# Nanobody mutations at the interface with a histone deacetylase domain-containing protein

The target is a histone deacetylase domain-containing protein from the Microgenomates group.

Target sequence: MERSSNKNIKVGYFYVGKDVQHECREFSHPESAKRLSLIEKQINNNEHLSDLVFIPQSEVIEGCVELAHDLKYIDKIKSVSKRIRNKNWYLDRGDTYIDKGTFEAAYLAASTACAAIQYVTENKLNHAFCAIRPPGHHASSKEFGGFCIFNNVAIASKFFLNLCPDKKVLIIDWDTHFGNGTFSIVKKLDSIYFFDISTMRLAFFEDQSGMLDRYEQRSR

Starting nanobody, numbered sequentially along the chain: EVQLVESGGGLVQPGGSLRLSCAASGSIRRIILMAWYRQAPGKGRELVAGIFGRSFIHYADSVKGRFTISRDNAKNTLYLQMNSLRPEDTAVYYCAFLAFDPGDDPATYYWGQGTLVTVSS

All structures and binding outcomes described here come from computation, and none has been measured.

## CDR3 and CDR2 around target residues 61–71 and F159

The first design introduces A107→V in CDR3, where the alanine has no persistent contact with the target. It comes out behind the starting nanobody in the prediction, so the start remains the reference. The valine only grazes target E66, and binder R29 loses its contact with target L71. The added bulk may disturb neighboring loops while gaining little itself.

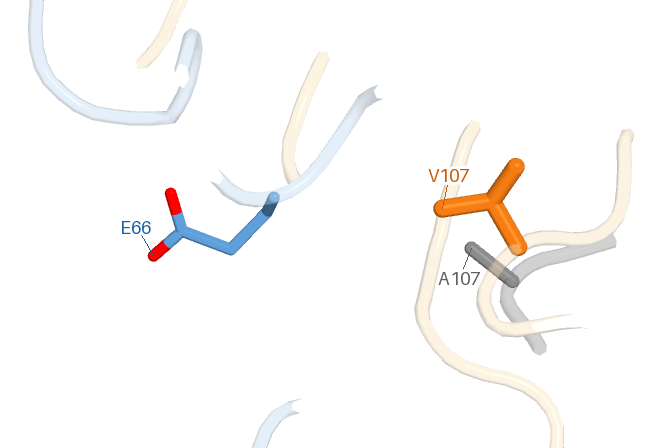
A107→V near target E66, with the old side chain in gray, the new one in orange and target residues in blue. The close-ups each come from a single predicted structure, whose polar contacts are dashed; only those that persist from model to model count as bonds in the text.

In CDR2, G53→M replaces a glycine whose backbone hydrogen-bonds to the backbone of target E62. The calculation strongly disfavors this mutation, and it is dropped. No reliable binding arrangement emerges. A plausible reason is that such a close approach of the two backbones leaves no room for a side chain.

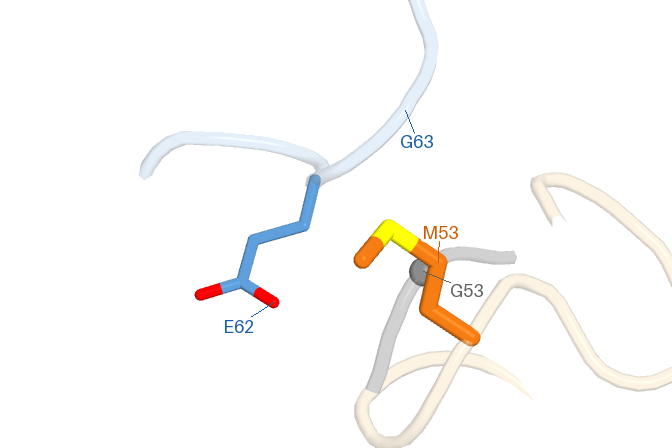
G53→M beside target E62 and G63.

D105→Y removes a CDR3 aspartate that sits near another negative charge, target D70. The mutation is expected to reduce affinity and is not kept. The tyrosine rests against D70, and the like-charge pairing is gone, so the contacts do not explain the setback. The aspartate may help to shape the loop.

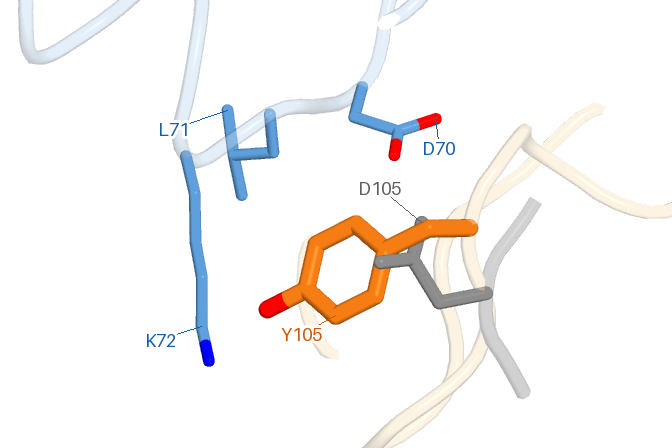
D105→Y with target D70, L71 and K72.

The CDR2 mutation F52→T alters a ring that lies against target F159 and L163. This design falls far behind the reference in the prediction, and no dependable model of the complex results. Threonine is probably too small and polar to cover this hydrophobic patch.

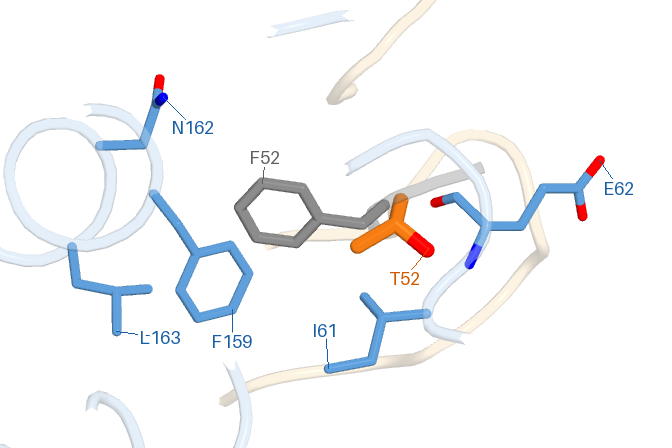
F52→T, overlaid on the earlier design's pose, with target I61, E62, F159, N162 and L163.

## CDR2 and CDR1 around target Q118 and N162

Binder F56 contacts target I61, Q118 and F159, and F56→W enlarges its ring. Expected affinity is essentially unchanged, and the start remains the reference. Tryptophan touches the same residues, while binder R29 loses contact with target L71. The site appears to accommodate a larger ring without rewarding it.

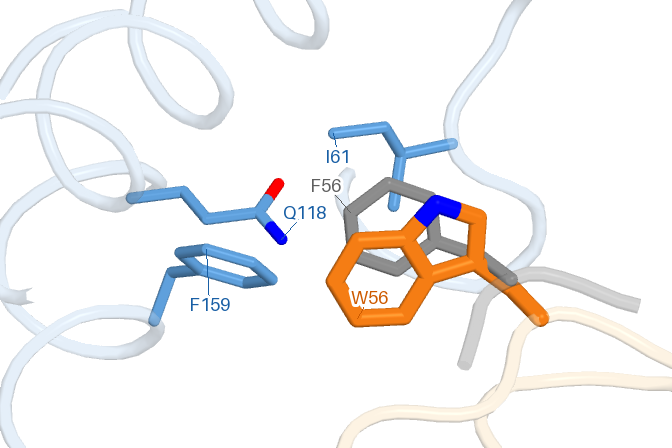
F56→W among target I61, Q118 and F159.

The next design combines L33→R in CDR1 with R54→K in CDR2. The leucine lies against target N162, while the arginine contacts target E62, forms a salt bridge with it and donates a backbone hydrogen bond to it. The pair is heavily disfavored by the calculation and is discarded. The complex cannot be modelled with confidence. Placing a charge at position 33 is the more drastic chemical change, but the effects of the two mutations cannot be separated.

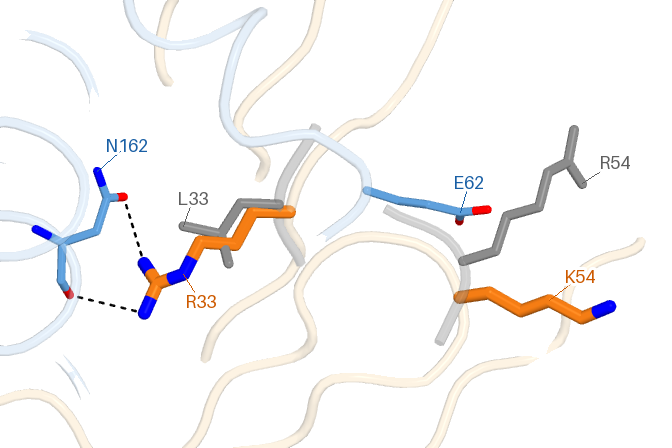
L33→R and R54→K with target N162 and E62.

F56→H puts a smaller, polar ring in place of the phenylalanine that touches target I61, Q118 and F159. The calculation favors this design, which becomes the reference. Histidine keeps the I61 contact and hydrogen-bonds to Q118, although the F159 contact disappears, as does a salt bridge between binder K64 and target E122. Since tryptophan brought no gain, a well-placed polar partner for Q118 seems to matter more here than ring area.

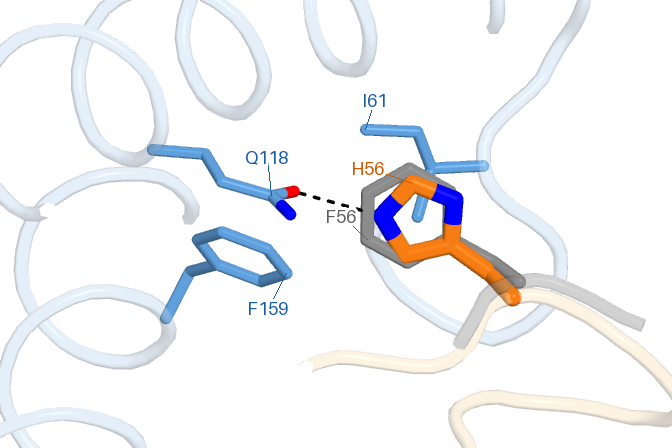
F56→H with target I61, Q118 and F159.

Nearby in CDR2, H58→I replaces a histidine that hydrogen-bonds to target Q118 and E122 and lies against both, as well as L163. The mutation is expected to enhance affinity and is carried forward with H56. Isoleucine gives up the hydrogen bonds and nestles against Q118, F159 and L163. Binder F52 trades target L163 for L67, and the salt bridge from binder K64 to target E122 returns in this model. With H56 already bonding to Q118, position 58 may be more useful for covering the hydrophobic surface.

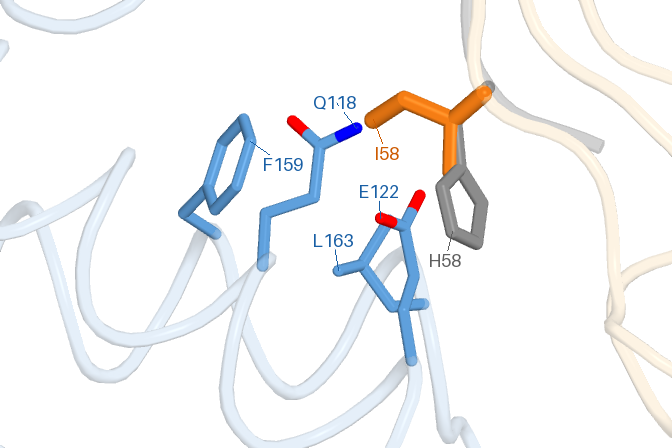
H58→I with target Q118, E122, F159 and L163.

## CDR3 and CDR1 around target E66, D70, L71 and N162

F100→W enlarges the CDR3 ring that rests on target E66 and L71. The prediction puts this design far behind the reference, so F100 stays. Tryptophan retains L71 but loses E66, and binder R29 also loses L71. The larger ring probably cannot sit as phenylalanine does and may displace its neighbors.

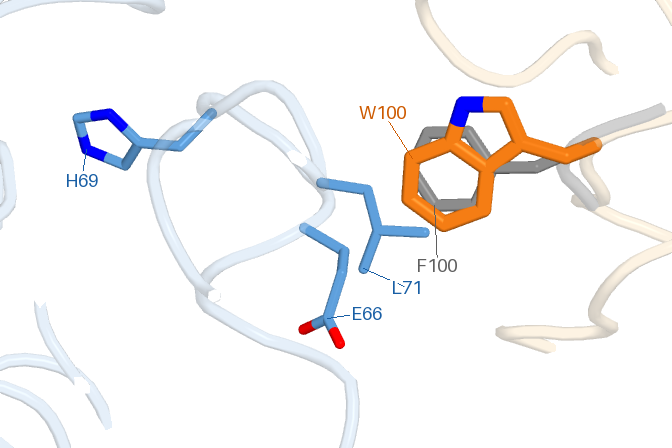
F100→W near target E66, H69 and L71.

Two adjacent CDR1 mutations, I32→V and L33→Y, are made together. The isoleucine contacts target G63 and E66, and the leucine contacts target N162. This design comes out ahead in the prediction and becomes the reference, keeping H56 and I58. Both new residues have the same partners as the old ones, so the contacts offer no clear explanation. Valine may fit more easily near G63, or the flat, uncharged tyrosine ring may cover N162 better, but neither can be credited alone.

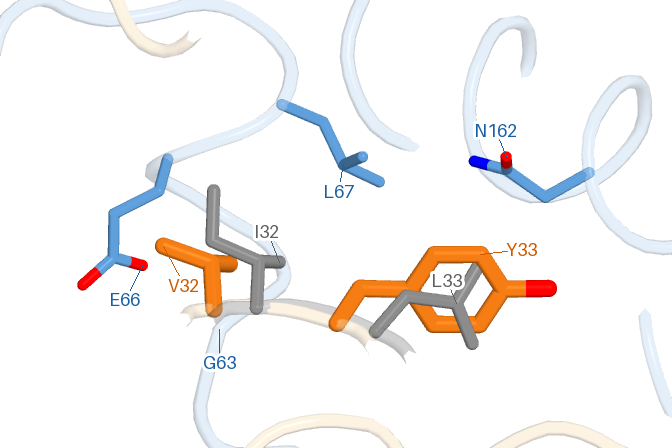
I32→V and L33→Y with target G63, E66, L67 and N162.

Binder R30 forms a salt bridge with target E66 and leans against L71. With R30→K, the calculation shows no clear preference, and the reference stands. Lysine preserves the salt bridge but not the L71 contact, suggesting that this particular hydrophobic contact contributes little.

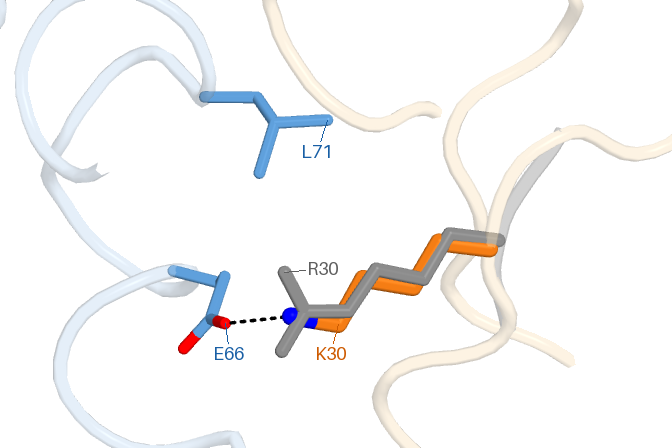
R30→K with target E66 and L71.

In CDR3, P106→R is paired with Y109→D. The proline only brushes target D70, whereas the tyrosine hydrogen-bonds to target N162. The design comes out about level with the reference in the prediction, and neither mutation is retained. R106 forms a salt bridge with D70 but also approaches the positively charged target K142, and D109 has no lasting target contact. Binder D105 gains a backbone-to-backbone hydrogen bond with target L71 and a salt bridge with target K72. These gains may be offset by repulsion from K142 and the lost bond to N162.

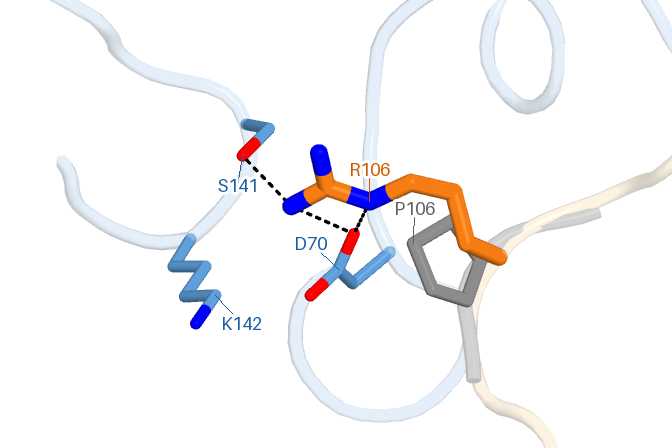
P106→R with target D70, S141 and K142.

## CDR2 and CDR1 around target E62, L67 and L71

R54→S shortens the CDR2 residue that engages target E62 through a backbone hydrogen bond and a salt bridge. Little change in affinity is expected, and R54 is retained. Serine keeps the backbone bond and replaces the salt bridge with a side-chain hydrogen bond to E62. A positive charge therefore seems dispensable here. This casts suspicion on L33→R in the earlier pairing with R54→K, though lysine at 54 is never tested alone.

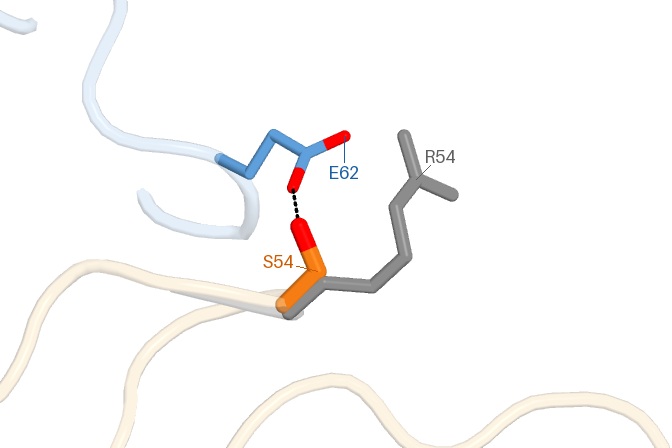
R54→S beside target E62.

F52→L in CDR2 is combined with L98→V in CDR3. In the reference, F52 contacts target L67, F159 and N162, and L98 makes only marginal contact with L67. The calculation neither favors nor disfavors the pair, leaving the reference unchanged. L52 keeps L67 and F159, loses N162 and reaches target G63 and C64. V98 has no sustained target contact, while binder H56 picks up target F159. Set beside the threonine result, this suggests that position 52 needs a sizeable hydrophobic side chain, though not necessarily an aromatic one.

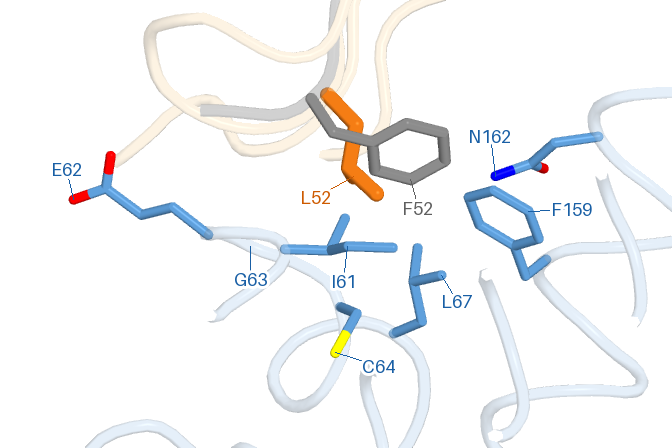
F52→L with target I61, E62, G63, C64, L67, F159 and N162.

Another design joins R30→S with G53→Y. The arginine provides a salt bridge to target E66 and contact with L71, and the glycine provides the backbone hydrogen bond to target E62. Together the mutations are expected to reduce affinity sharply, and both are dropped. S30 no longer engages the target, and Y53 lies against E62 without the backbone bond. Binder R54 also loses its backbone bond to E62, and binder F52 loses target N162. Crowding at position 53 would agree with the methionine result, but the missing E66 salt bridge may contribute as well.

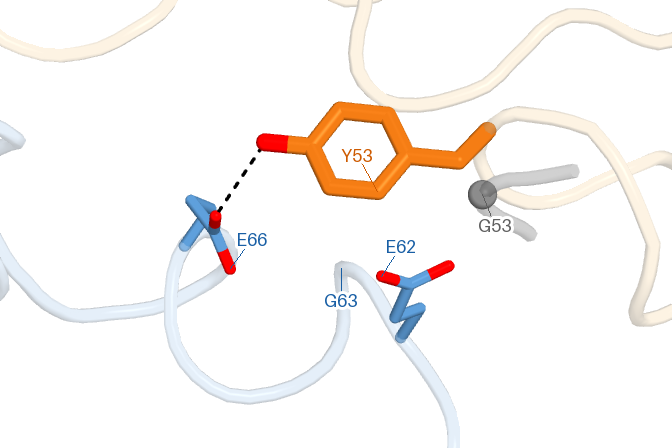
G53→Y with target E62, G63 and E66.

R29→W changes a CDR1 arginine that only skims target L71 in the reference. The prediction is roughly a tie, so the mutation is not adopted. Tryptophan settles against L71, and binder D105 gains a hydrogen bond to the backbone of that residue. As with R30→K, the extent of CDR1 contact with L71 seems to have little influence.

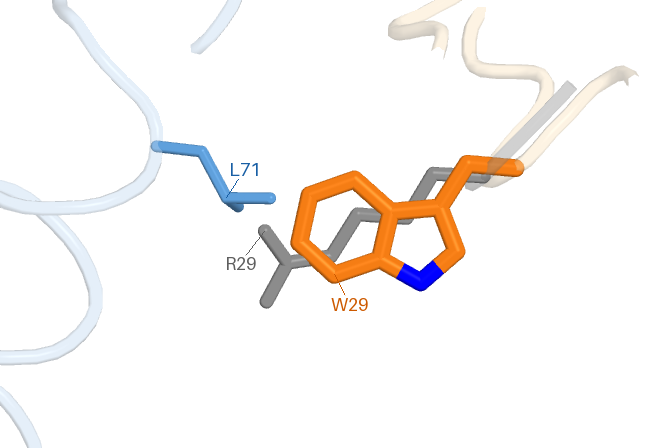
R29→W beside target L71.

## The resulting interface

The best design carries I32→V, L33→Y, F56→H and H58→I. It comes out far ahead of the starting nanobody in the prediction, and its interface is modelled with confidence.

Final sequence: EVQLVESGGGLVQPGGSLRLSCAASGSIRRIVYMAWYRQAPGKGRELVAGIFGRSHIIYADSVKGRFTISRDNAKNTLYLQMNSLRPEDTAVYYCAFLAFDPGDDPATYYWGQGTLVTVSS

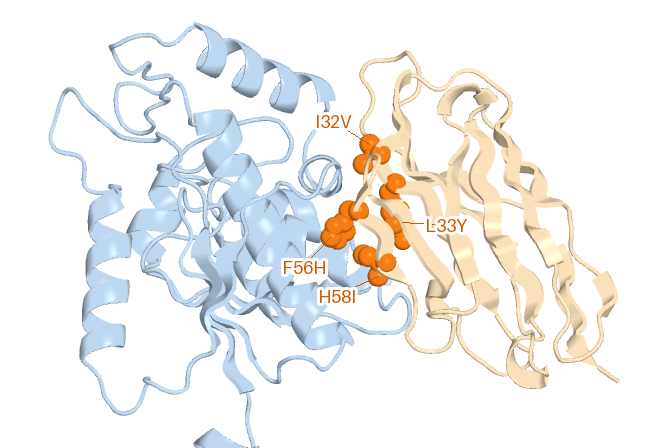
The whole final complex, with the target in pale blue, the binder in pale orange and side chains that differ from the start as orange spheres.

The predictions favor hydrophobic coverage of target L67, F159 and L163, with polar partners alongside. Binder position 52 suits phenylalanine, with leucine tolerated in combination with V98. Isoleucine is preferred over histidine at 58, and a histidine at 56 that bonds to target Q118 is preferred over larger rings. Framework L47 and Y37, which are never varied, extend the interface over target L163, N162 and P165. The binder's V32 and Y33 are favored as a pair, facing target G63 and E66 on one side and N162 on the other, where binder Y109 adds a hydrogen bond.

At the target's acidic residues, the predictions favor glycine at binder position 53, allowing a close backbone approach to E62, while either arginine or serine serves at 54. Target E66 pairs with arginine or lysine at binder position 30, and phenylalanine at 100 spans E66 and L71.

The calculations argue against bulky residues at binder position 53, a small polar residue at 52 and tryptophan at 100, and less strongly against tyrosine at 105 and valine at 107. Arginine at 33 is suspect, although it is tested only in a pair. Added contacts around target D70 and L71 bring no predicted gain in these designs.